# A minibinder for the chain ends of a polysaccharide deacetylase

The surface our binder covers lies mostly at the two ends of a polysaccharide deacetylase from Cohnella: an extended N-terminal stretch and a C-terminal tail. A 69-residue minibinder meets them with a helix, loops and three strands. Every structure and binding change here is a computer model's prediction, not an observation.

Target sequence: MELERSPFVRQVRSPRKEIALTFDDGPDPVYTREVLSLLRQASGRATFFMIGQQMESYPDVVAEVAAEGHEIGNHTYSHPYLTRIGAAECREEIRKTQRLIRKLTGKGARLLRPPYLDVGEEVVRIAQEEGCTLAGAMNLEARDWEQPGASHIYERSLECAVPGSILLFHDGYGDRRQTVAAVAMLIEKLTGSGYKLVTASELIASATIEEGKMA

Starting binder: HPLTEAEEEAIFLRLIRQDLRDEFGPAEPGDRLFIDAWRENGTWEAQVVYFYRDGDRWRTVHLSYRLTF

Backbone model:
Amino acid sequence: MELERSPFVRQVRSPRKEIALTFDDGPDPVYTREVLSLLRQASGRATFFMIGQQMESYPDVVAEVAAEGHEIGNHTYSHPYLTRIGAAECREEIRKTQRLIRKLTGKGARLLRPPYLDVGEEVVRIAQEEGCTLAGAMNLEARDWEQPGASHIYERSLECAVPGSILLFHDGYGDRRQTVAAVAMLIEKLTGSGYKLVTASELIASATIEEGKMA
Amino acid sequence: HPLTEAEEEAIFLRLIRQDLRDEFGPAEPGDRLFIDAWRENGTWEAQVVYFYRDGDRWRTVHLSYRLTF
């Protein structure tokens, strides 16, 4: 019996069948747009944790994501291991990307996902300063970045798909055809089961949390 | 003799509160703690939001906890 603690939000207790699909490493002119098409067909919303360098390269794709009502999260500027760089560099990686998101969408991101989920005390402190909640995920065994096959990605993700789950996929930095195929199957299964696809911020805000006293 | 779900929950919440005290120290006036805990697929999960004062600032930390008995 061992208590596990994480600074990441991976799941909330949702009063409804709501789930958040999230995508790291975009925008990508091909795969991000394919994901947008899937979400549009399902009348769903999602969260895209974008890399600042990619946003500078594909600002038109950023605009498409925002215009369709999806959330844009902060995935740092250059995708480093944040704990392996100095505090000033870590701060600039996050803040520069916040400025870019604000410039392109009119508001800063409410969520940060550190590259590699690499987190330490400095990262937590900087996220708090920027008004960001750290977003984790439930489906880490899917490992879509390793290209294990679309059926594996789908099955490992479906096993974690309960009301209030945050699920991680990638829509950039490589061949994401397996991810897109798996996400298509997952969206069909979830919507067929009565789930609504919401942004991660909407999911977190929908949680029922009652105030407790410190004992 | 197996624990009831209520007994498991009480243990889980006690462990969370102890961990928060170890990490952040005793609660101070004005601090606020929100805990939502539930059992899913044989595992206890919790989301914690803790508001506390650090010098002249209010800070918010989000924490997730998990426990399997």
């Amino acid at each position: 019996m061992e208590l596990e603690r994480s600074p990441f939000v991976r799941q909330v207790r949702s009063p409804r069948k709501e789930i958040a699909l999230t995508f790291d490493d975009g925008p990508d002119p091909v795969y991000t747009r394919e994901v947008l098409s899937l979400l549009r067909q399902a009348s769903g919303r999602a969260t895209f944790f974008m890399i600042g360098q990619q946003m500078e390269s594909y600002p038109d794709v950023v605009a498409e994501v925002a215009a369709e009502g999806h959330e844009i999260g902060n995935h740092t500027y250059s995708h480093p291991y944040l704990t392996r760089i100095g505090a000033a560099e870590c701060r600039e990686e996050i803040r520069k990307t916040q400025r870019l998101i604000r410039k392109l969408t009119g508001k800063g991101a409410r969520l940060l996902r550190p590259p590699y989920l690499d987190v330490g005390e400095e990262v937590v402190r900087i996220a708090q300063e920027e008004g960001c909640t750290l977003a984790g995920a439930m489906n880490l065994e899917a490992r879509d970045w390793e290209q294990p096959g679309a059926s594996h990605i789908y099955e490992r993700s479906l096993e974690c798909a309960v009301p209030g789950s945050i699920l991680l996929f990638h829509d950039g930095y490589g061949d994401r055809r397996q991810t897109v195929a798996a996400v298509a199957m997952l969206i069909e299964k979830l919507t067929g089961s009565g789930y609504k696809l919401v942004t991660a911020s909407e999911l977190i805000a929908s949680a029922t949390i009652e105030e407790g006293k410190m004992a | 003799h197996p624990l009831t779900e209520a007994e498991e929950e009480a243990i889980f919440l006690r462990l969370i509160r102890q961990d928060l005290r170890d990490e952040f120290g005793p609660a101070e006036p004005g601090d606020r703690l929100f805990i939502d805990a539930w059992r899913e697929n044989g595992t206890w999960e919790a989301q914690v939001v803790y508001f506390y004062r650090d010098g002249d600032r209010w800070r918010t930390v989000h924490l997730s906890y998990r426990l399997t008995f």

Each mutant carries several swaps in the binder, and we compare it with the baseline, the best design so far.

## Around the target's N-terminus

We begin with D36F and L67M. Asp36, in the first strand, forms a salt bridge with the target's Arg13 and rests against Ile209; Leu67, in the third, covers the target's first three residues. The pair is predicted to be very harmful, and no reliable binding pose emerges. The missing salt bridge is a plausible cause, though we cannot separate the swaps.

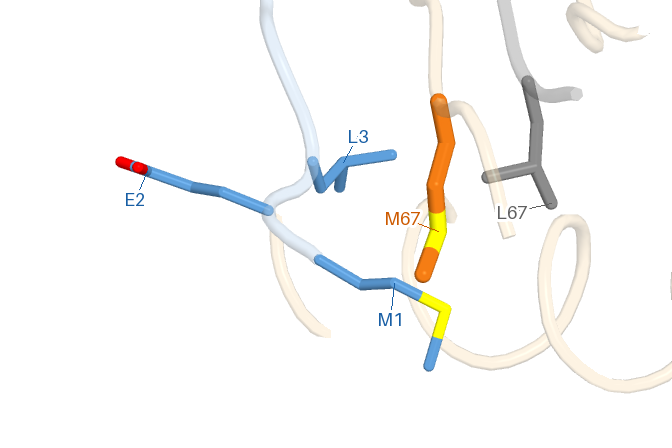
L67M beside the target's Met1, Glu2 and Leu3, with the old side chain gray, the new one orange and target residues blue. Here and below, any dashes link polar atoms that lie close in one sampled model; a bond that most other predictions lack is treated as absent in the text.

Next come D19L, R21Q and E23R, all in the helix. Asp19 and Glu23 both pair with the target's Arg5, while Arg21 grazes Ala215. The prediction is that this is very harmful, leaving no convincing complex. Arg5 probably needs its acidic partners, and one has become a positive charge.

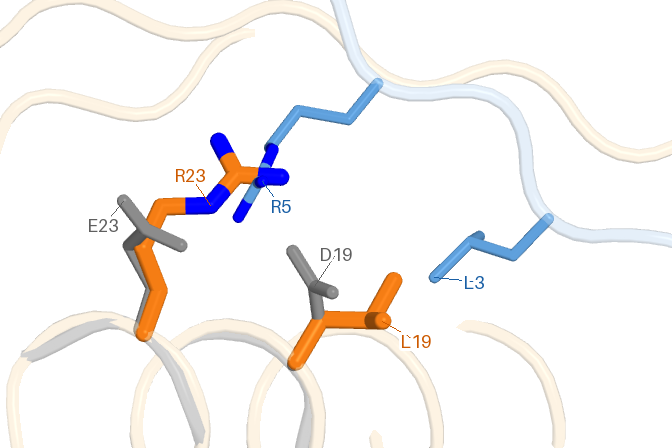
D19L and E23R, overlaid on the earlier pose, near the target's Leu3 and Arg5.

Now take I16R, V61I and L67I. Ile16 brushes the target's Leu3, Val61 brushes Gln128, and Leu67 lies across Met1 to Leu3. These too are predicted to be very harmful, with no dependable pose. Perhaps arginine sits badly near hydrophobic Leu3, or disturbs the binder's own fold.

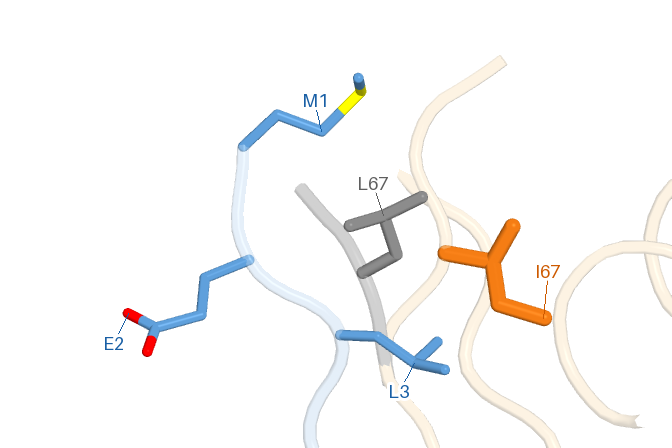
L67I, overlaid on the earlier pose, with the target's Met1, Glu2 and Leu3.

## The sheet and its flanking helix

In F24Y with V49R, the helix's Phe24 has no lasting target contact, and the second strand's Val49 only skims the target's Ile209. This mutant is predicted to be helpful and becomes the baseline. Tyr24 still lacks a steady partner and Arg49 still skims Ile209, so the contacts do not explain the gain.

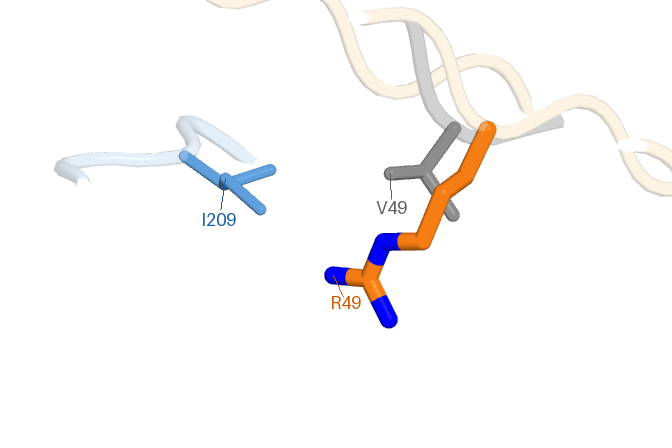
V49R next to the target's Ile209.

Consider L15A, Q47E and Y65F. Leu15 and Tyr65 lean on the target's Leu3, Tyr65 also on Arg5. Gln47 touches Val9 and Val12 and hydrogen-bonds to the backbone of Gln11. The combination is predicted to be harmful. Ala15 and Phe65 keep their partners, but Glu47 retains only Val12. Glutamate lacks glutamine's hydrogen-bond donor, which may matter.

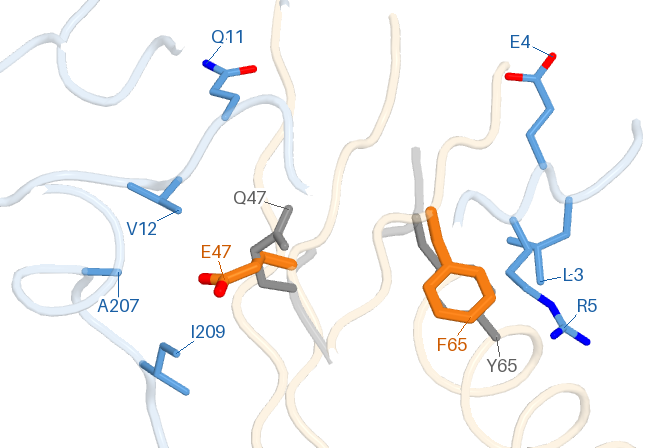
Q47E and Y65F among the target's Leu3, Arg5, Gln11 and Val12.

We turn to W38F, S64Y and L67M. Trp38 covers the target's Gln11 to Arg13, Ser64 hydrogen-bonds to the backbone at Ser6 and Phe8, and Leu67 covers Met1 to Leu3. The set is predicted to be harmless but no better, so the baseline stays. Phe38 keeps its contacts and Tyr64 spreads over Pro7, Phe8 and Val9, while Met67 holds only Leu3. Gains and losses may cancel.

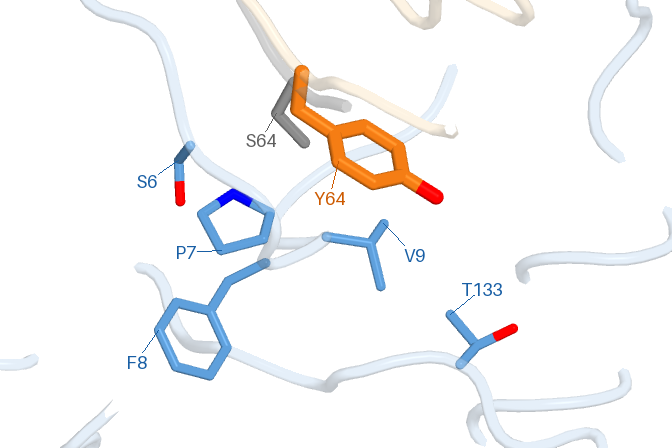
S64Y against the target's Ser6, Pro7, Phe8 and Val9.

S64Y returns with E23D, changing the serine beside the target's Ser6 and Phe8 and the glutamate that lies along Arg5. Here the swaps are predicted to be very harmful. Asp23 keeps the salt bridge but loses the packing, and Tyr64 misses Pro7 and Val9. Since the previous mutant tolerated tyrosine, suspicion falls on the shorter acid.

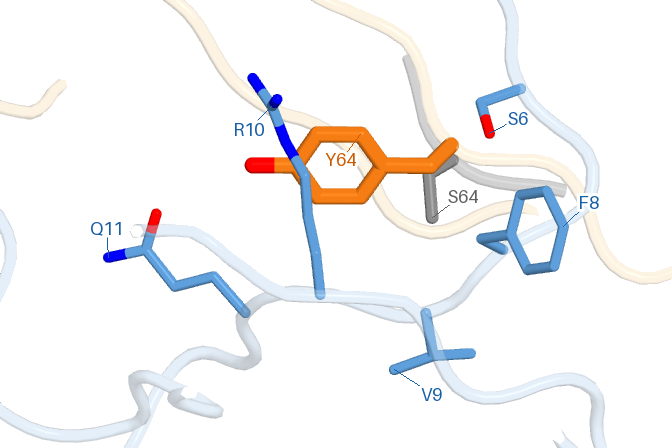
S64Y with the target's Ser6, Phe8 and Val9.

Now W38F and S64Y join E45I. Trp38 spans the target's Gln11 to Arg13, Ser64 bonds to Ser6 and Phe8, and Glu45 hardly reaches Gln11. This trio is predicted to be helpful, and we carry all three forward. Ile45 settles against Gln11, Tyr64 covers Pro7 to Val9, and the binder's Arg66 gains Gln11 and Met138. The added nonpolar packing likely contributes. The earlier, neutral trio differed by having Glu45 and Met67, so either position could account for the gap.

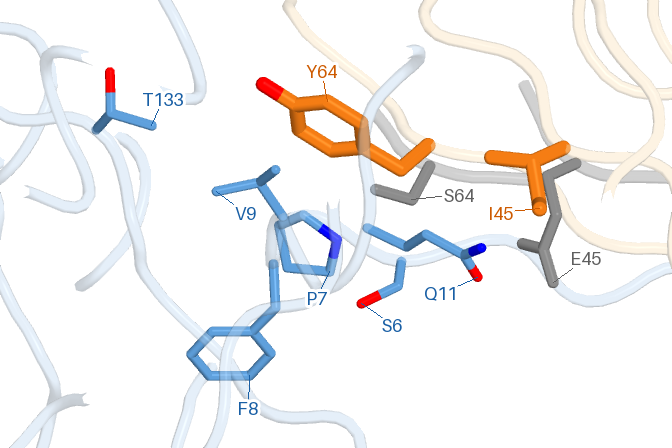
S64Y and E45I along the target's Pro7, Phe8, Val9 and Gln11.

## The first and third strands

E23D and F38R alter the glutamate on the target's Arg5 and the ring on Val12 and Arg13. Together they are predicted to be very harmful, and the binder finds no trustworthy pose. Arg38 could repel Arg13, and Asp23 again accompanies a large loss.

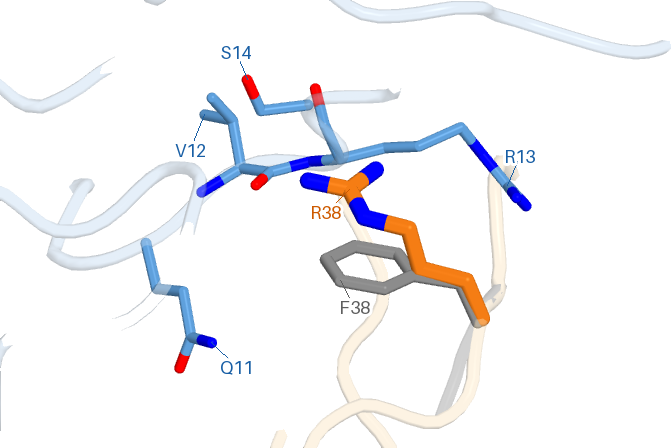
F38R, overlaid on the earlier pose, near the target's Val12 and Arg13.

What about F38W with R66N? Phe38 sits on the target's Val12 and Arg13. Arg66 pairs backbones with Glu4, lies against Glu4 and Met138, and hydrogen-bonds to Gln11. This mutant is predicted to be very harmful. Trp38 regains Gln11, but Asn66 keeps only the backbone bond. Earlier baselines had tryptophan, so losing arginine's reach is the likelier cause.

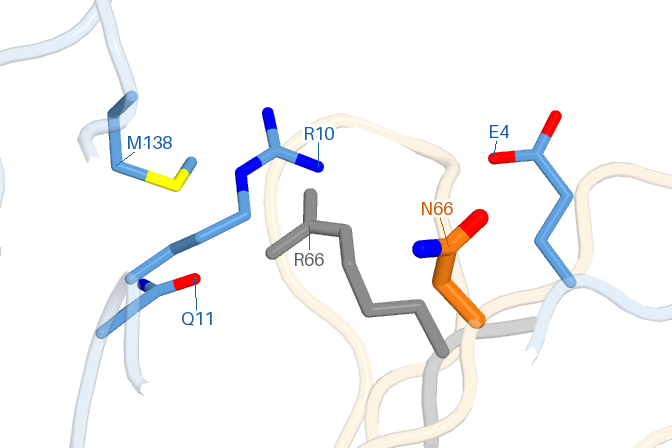
R66N amid the target's Glu4, Arg10, Gln11 and Met138.

I35L and L67V change a loop residue backbone-bonded to the target's Glu210 and the leucine over Met1 to Leu3. They are predicted to be harmless, without gain, and are not kept. The backbone bond survives, needing no particular side chain, and Val67 still reaches Met1 and Leu3.

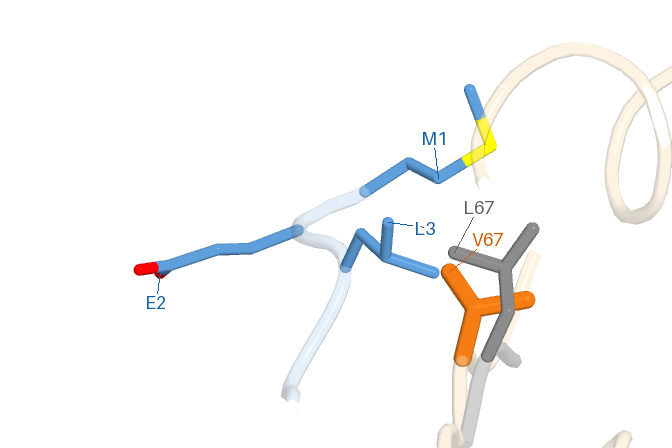
L67V beside the target's Met1, Glu2 and Leu3.

Then we have R17I, D36F and Y64S. Arg17 hydrogen-bonds to the target's Lys213 backbone, Asp36 pairs with Arg13, and Tyr64 covers Pro7 to Val9. Prediction marks this mutant as very harmful, with no credible pose. Earlier baselines managed with Ser64, whereas both D36F mutants lose their pose, hinting that the salt bridge matters.

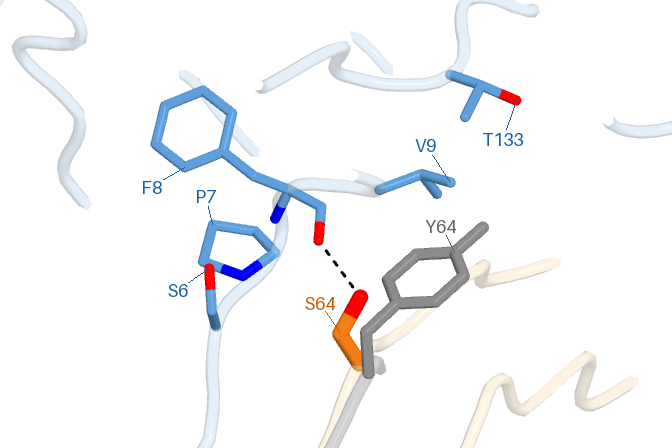
Y64S by the target's Ser6, Pro7, Phe8 and Val9.

I35V comes with R66E. Ile35 bonds to the target's Glu210 backbone; Arg66 touches Glu4, Gln11 and Met138, close to positively charged Arg10. The result is predicted to be very harmful. Val35 keeps its bond. Glu66 gains a salt bridge with Arg10, but crowds Glu4 with like charge and gives up Gln11 and Met138. As with asparagine, a shorter side chain seems unable to replace arginine.

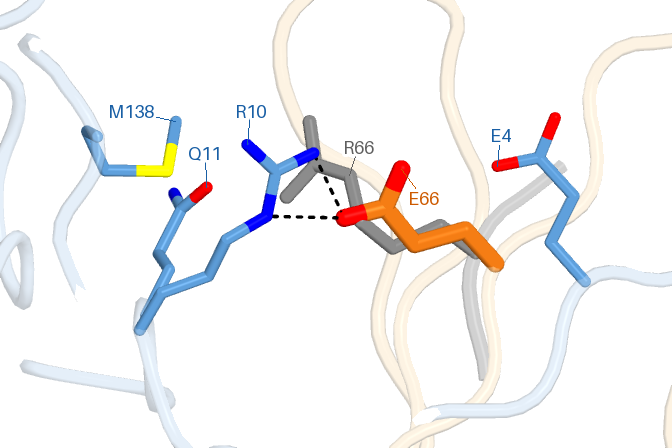
R66E among the target's Glu4, Arg10, Gln11 and Met138.

In E40I with Y64L, Glu40 starts against the target's Val162 and Tyr64 against Pro7 to Val9. These swaps are predicted to be very harmful, and no firm pose remains. Leucine may cover that patch less well than a ring, but Ile40 could equally be responsible.

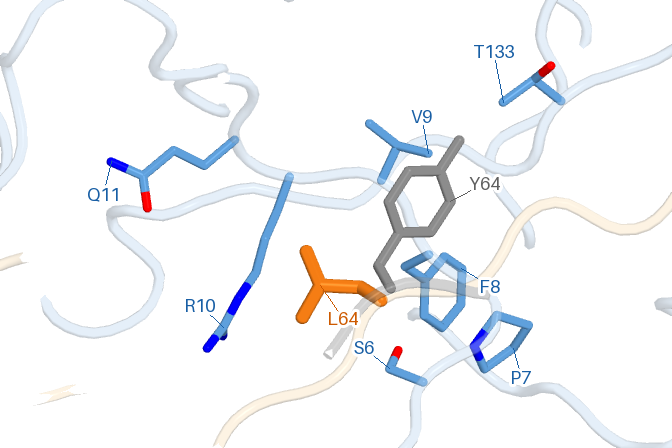
Y64L near the target's Pro7, Phe8 and Val9.

E40V, I45Q and Y64E revisit those two sites, plus the isoleucine on the target's Gln11. The mutant is predicted to be harmful. Val40 leaves Val162, Gln45 hydrogen-bonds to Gln11, and Glu64 trades Pro7 to Val9 for a salt bridge with Arg10. The new polar bonds apparently do not repay the lost packing.

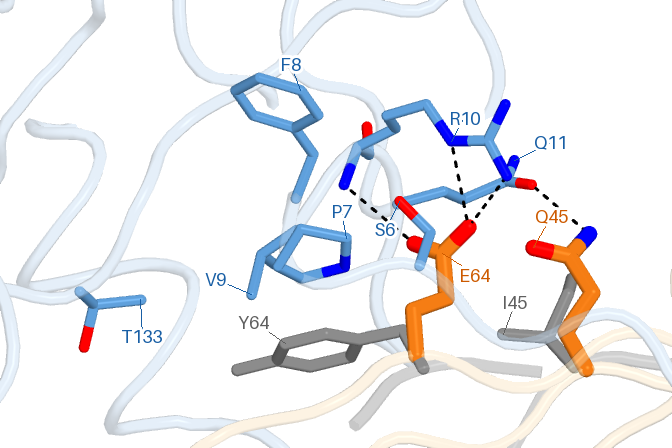
Y64E and I45Q with the target's Pro7 to Gln11.

## Along the target's C-terminal tail

D31Y and F51R change a loop residue and a second-strand residue, neither in steady contact with the target. They are predicted to be helpful, giving us a new baseline. Tyr31 lies on the target's Gly212 and Met214, and Arg51 grazes Met214. The binder's Glu28 also reaches Met214, and its Arg32 pairs backbones with Lys213. A fuller grip on the tail is the likely benefit, though neither swap is tested alone.

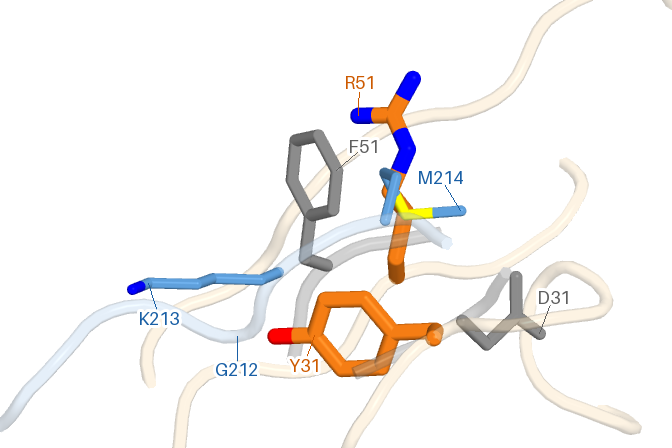
D31Y and F51R beside the target's Gly212, Lys213 and Met214.

For R49L and H62K, Arg49 now rests on the target's Ile209 and Glu211, while His62 just brushes Pro7 and Gln128. The pair is predicted to be harmless, and the baseline stands. Leu49 covers Ile209 to Glu211, Lys62 makes only light contact, and the binder's Arg51 pairs with Glu211. Some of the loop's tail contacts go, perhaps offsetting these gains.

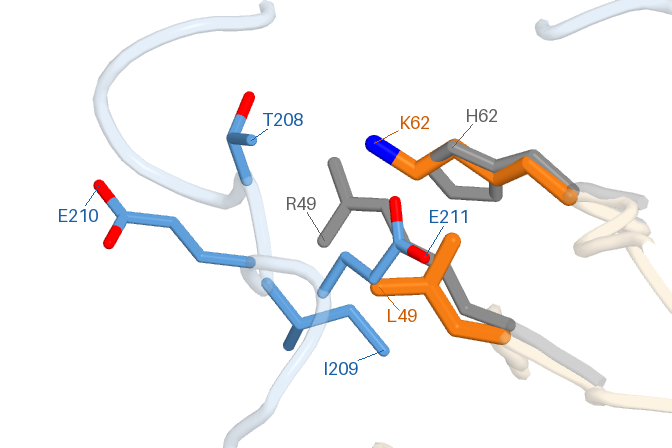
R49L and H62K along the target's Thr208 to Glu211.

F34N and L67M replace a ring that grazes the target's Ile209 and Glu210 and the leucine on Met1 to Leu3. They are predicted to be harmless but bring no advantage. Asn34 skims Glu211 and Met67 keeps Met1 and Leu3, which may suffice despite a few lost tail contacts.

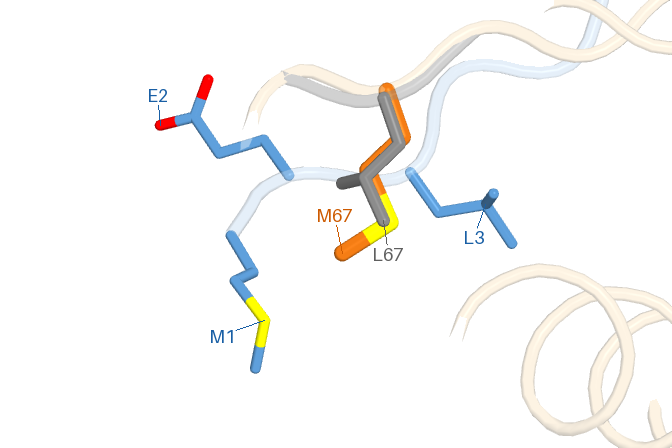
L67M at the target's Met1, Glu2 and Leu3.

## What this surface wants

The best design carries F24Y, D31Y, W38F, E45I, V49R, F51R and S64Y. It is predicted to bind far better than the start, with a confidently modelled interface.

Final binder: HPLTEAEEEAIFLRLIRQDLRDEYGPAEPGYRLFIDAFRENGTWIAQVRYRYRDGDRWRTVHLYYRLTF

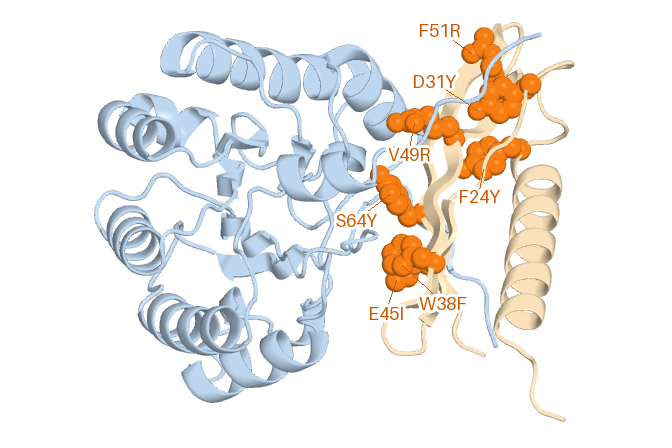
The final complex, with the target pale blue, the binder pale orange and the changed side chains as orange spheres.

The predictions favor a third strand that pairs backbones with the target's Glu4 and Ser6, carrying tyrosine at binder position 64 over Pro7 to Val9 and arginine at 66 reaching Gln11 and Met138. They favor the binder's Asp19 and Glu23 facing the target's Arg5, and its Asp36 facing Arg13.

Around these, they favor an aromatic ring at binder position 38, glutamate at 40 against the target's Val162, isoleucine at 45 against Gln11, and Tyr31 with Arg51 near the tail. Position 67 accepts leucine, methionine or valine, and 49 accepts arginine or leucine.

They argue against removing those acids, shortening the binder's Glu23 or Arg66, placing positive charge beside the target's Arg5 or Arg13, and trading packing for a salt bridge to Arg10. Because the swaps always come in groups, each of these preferences remains an inference.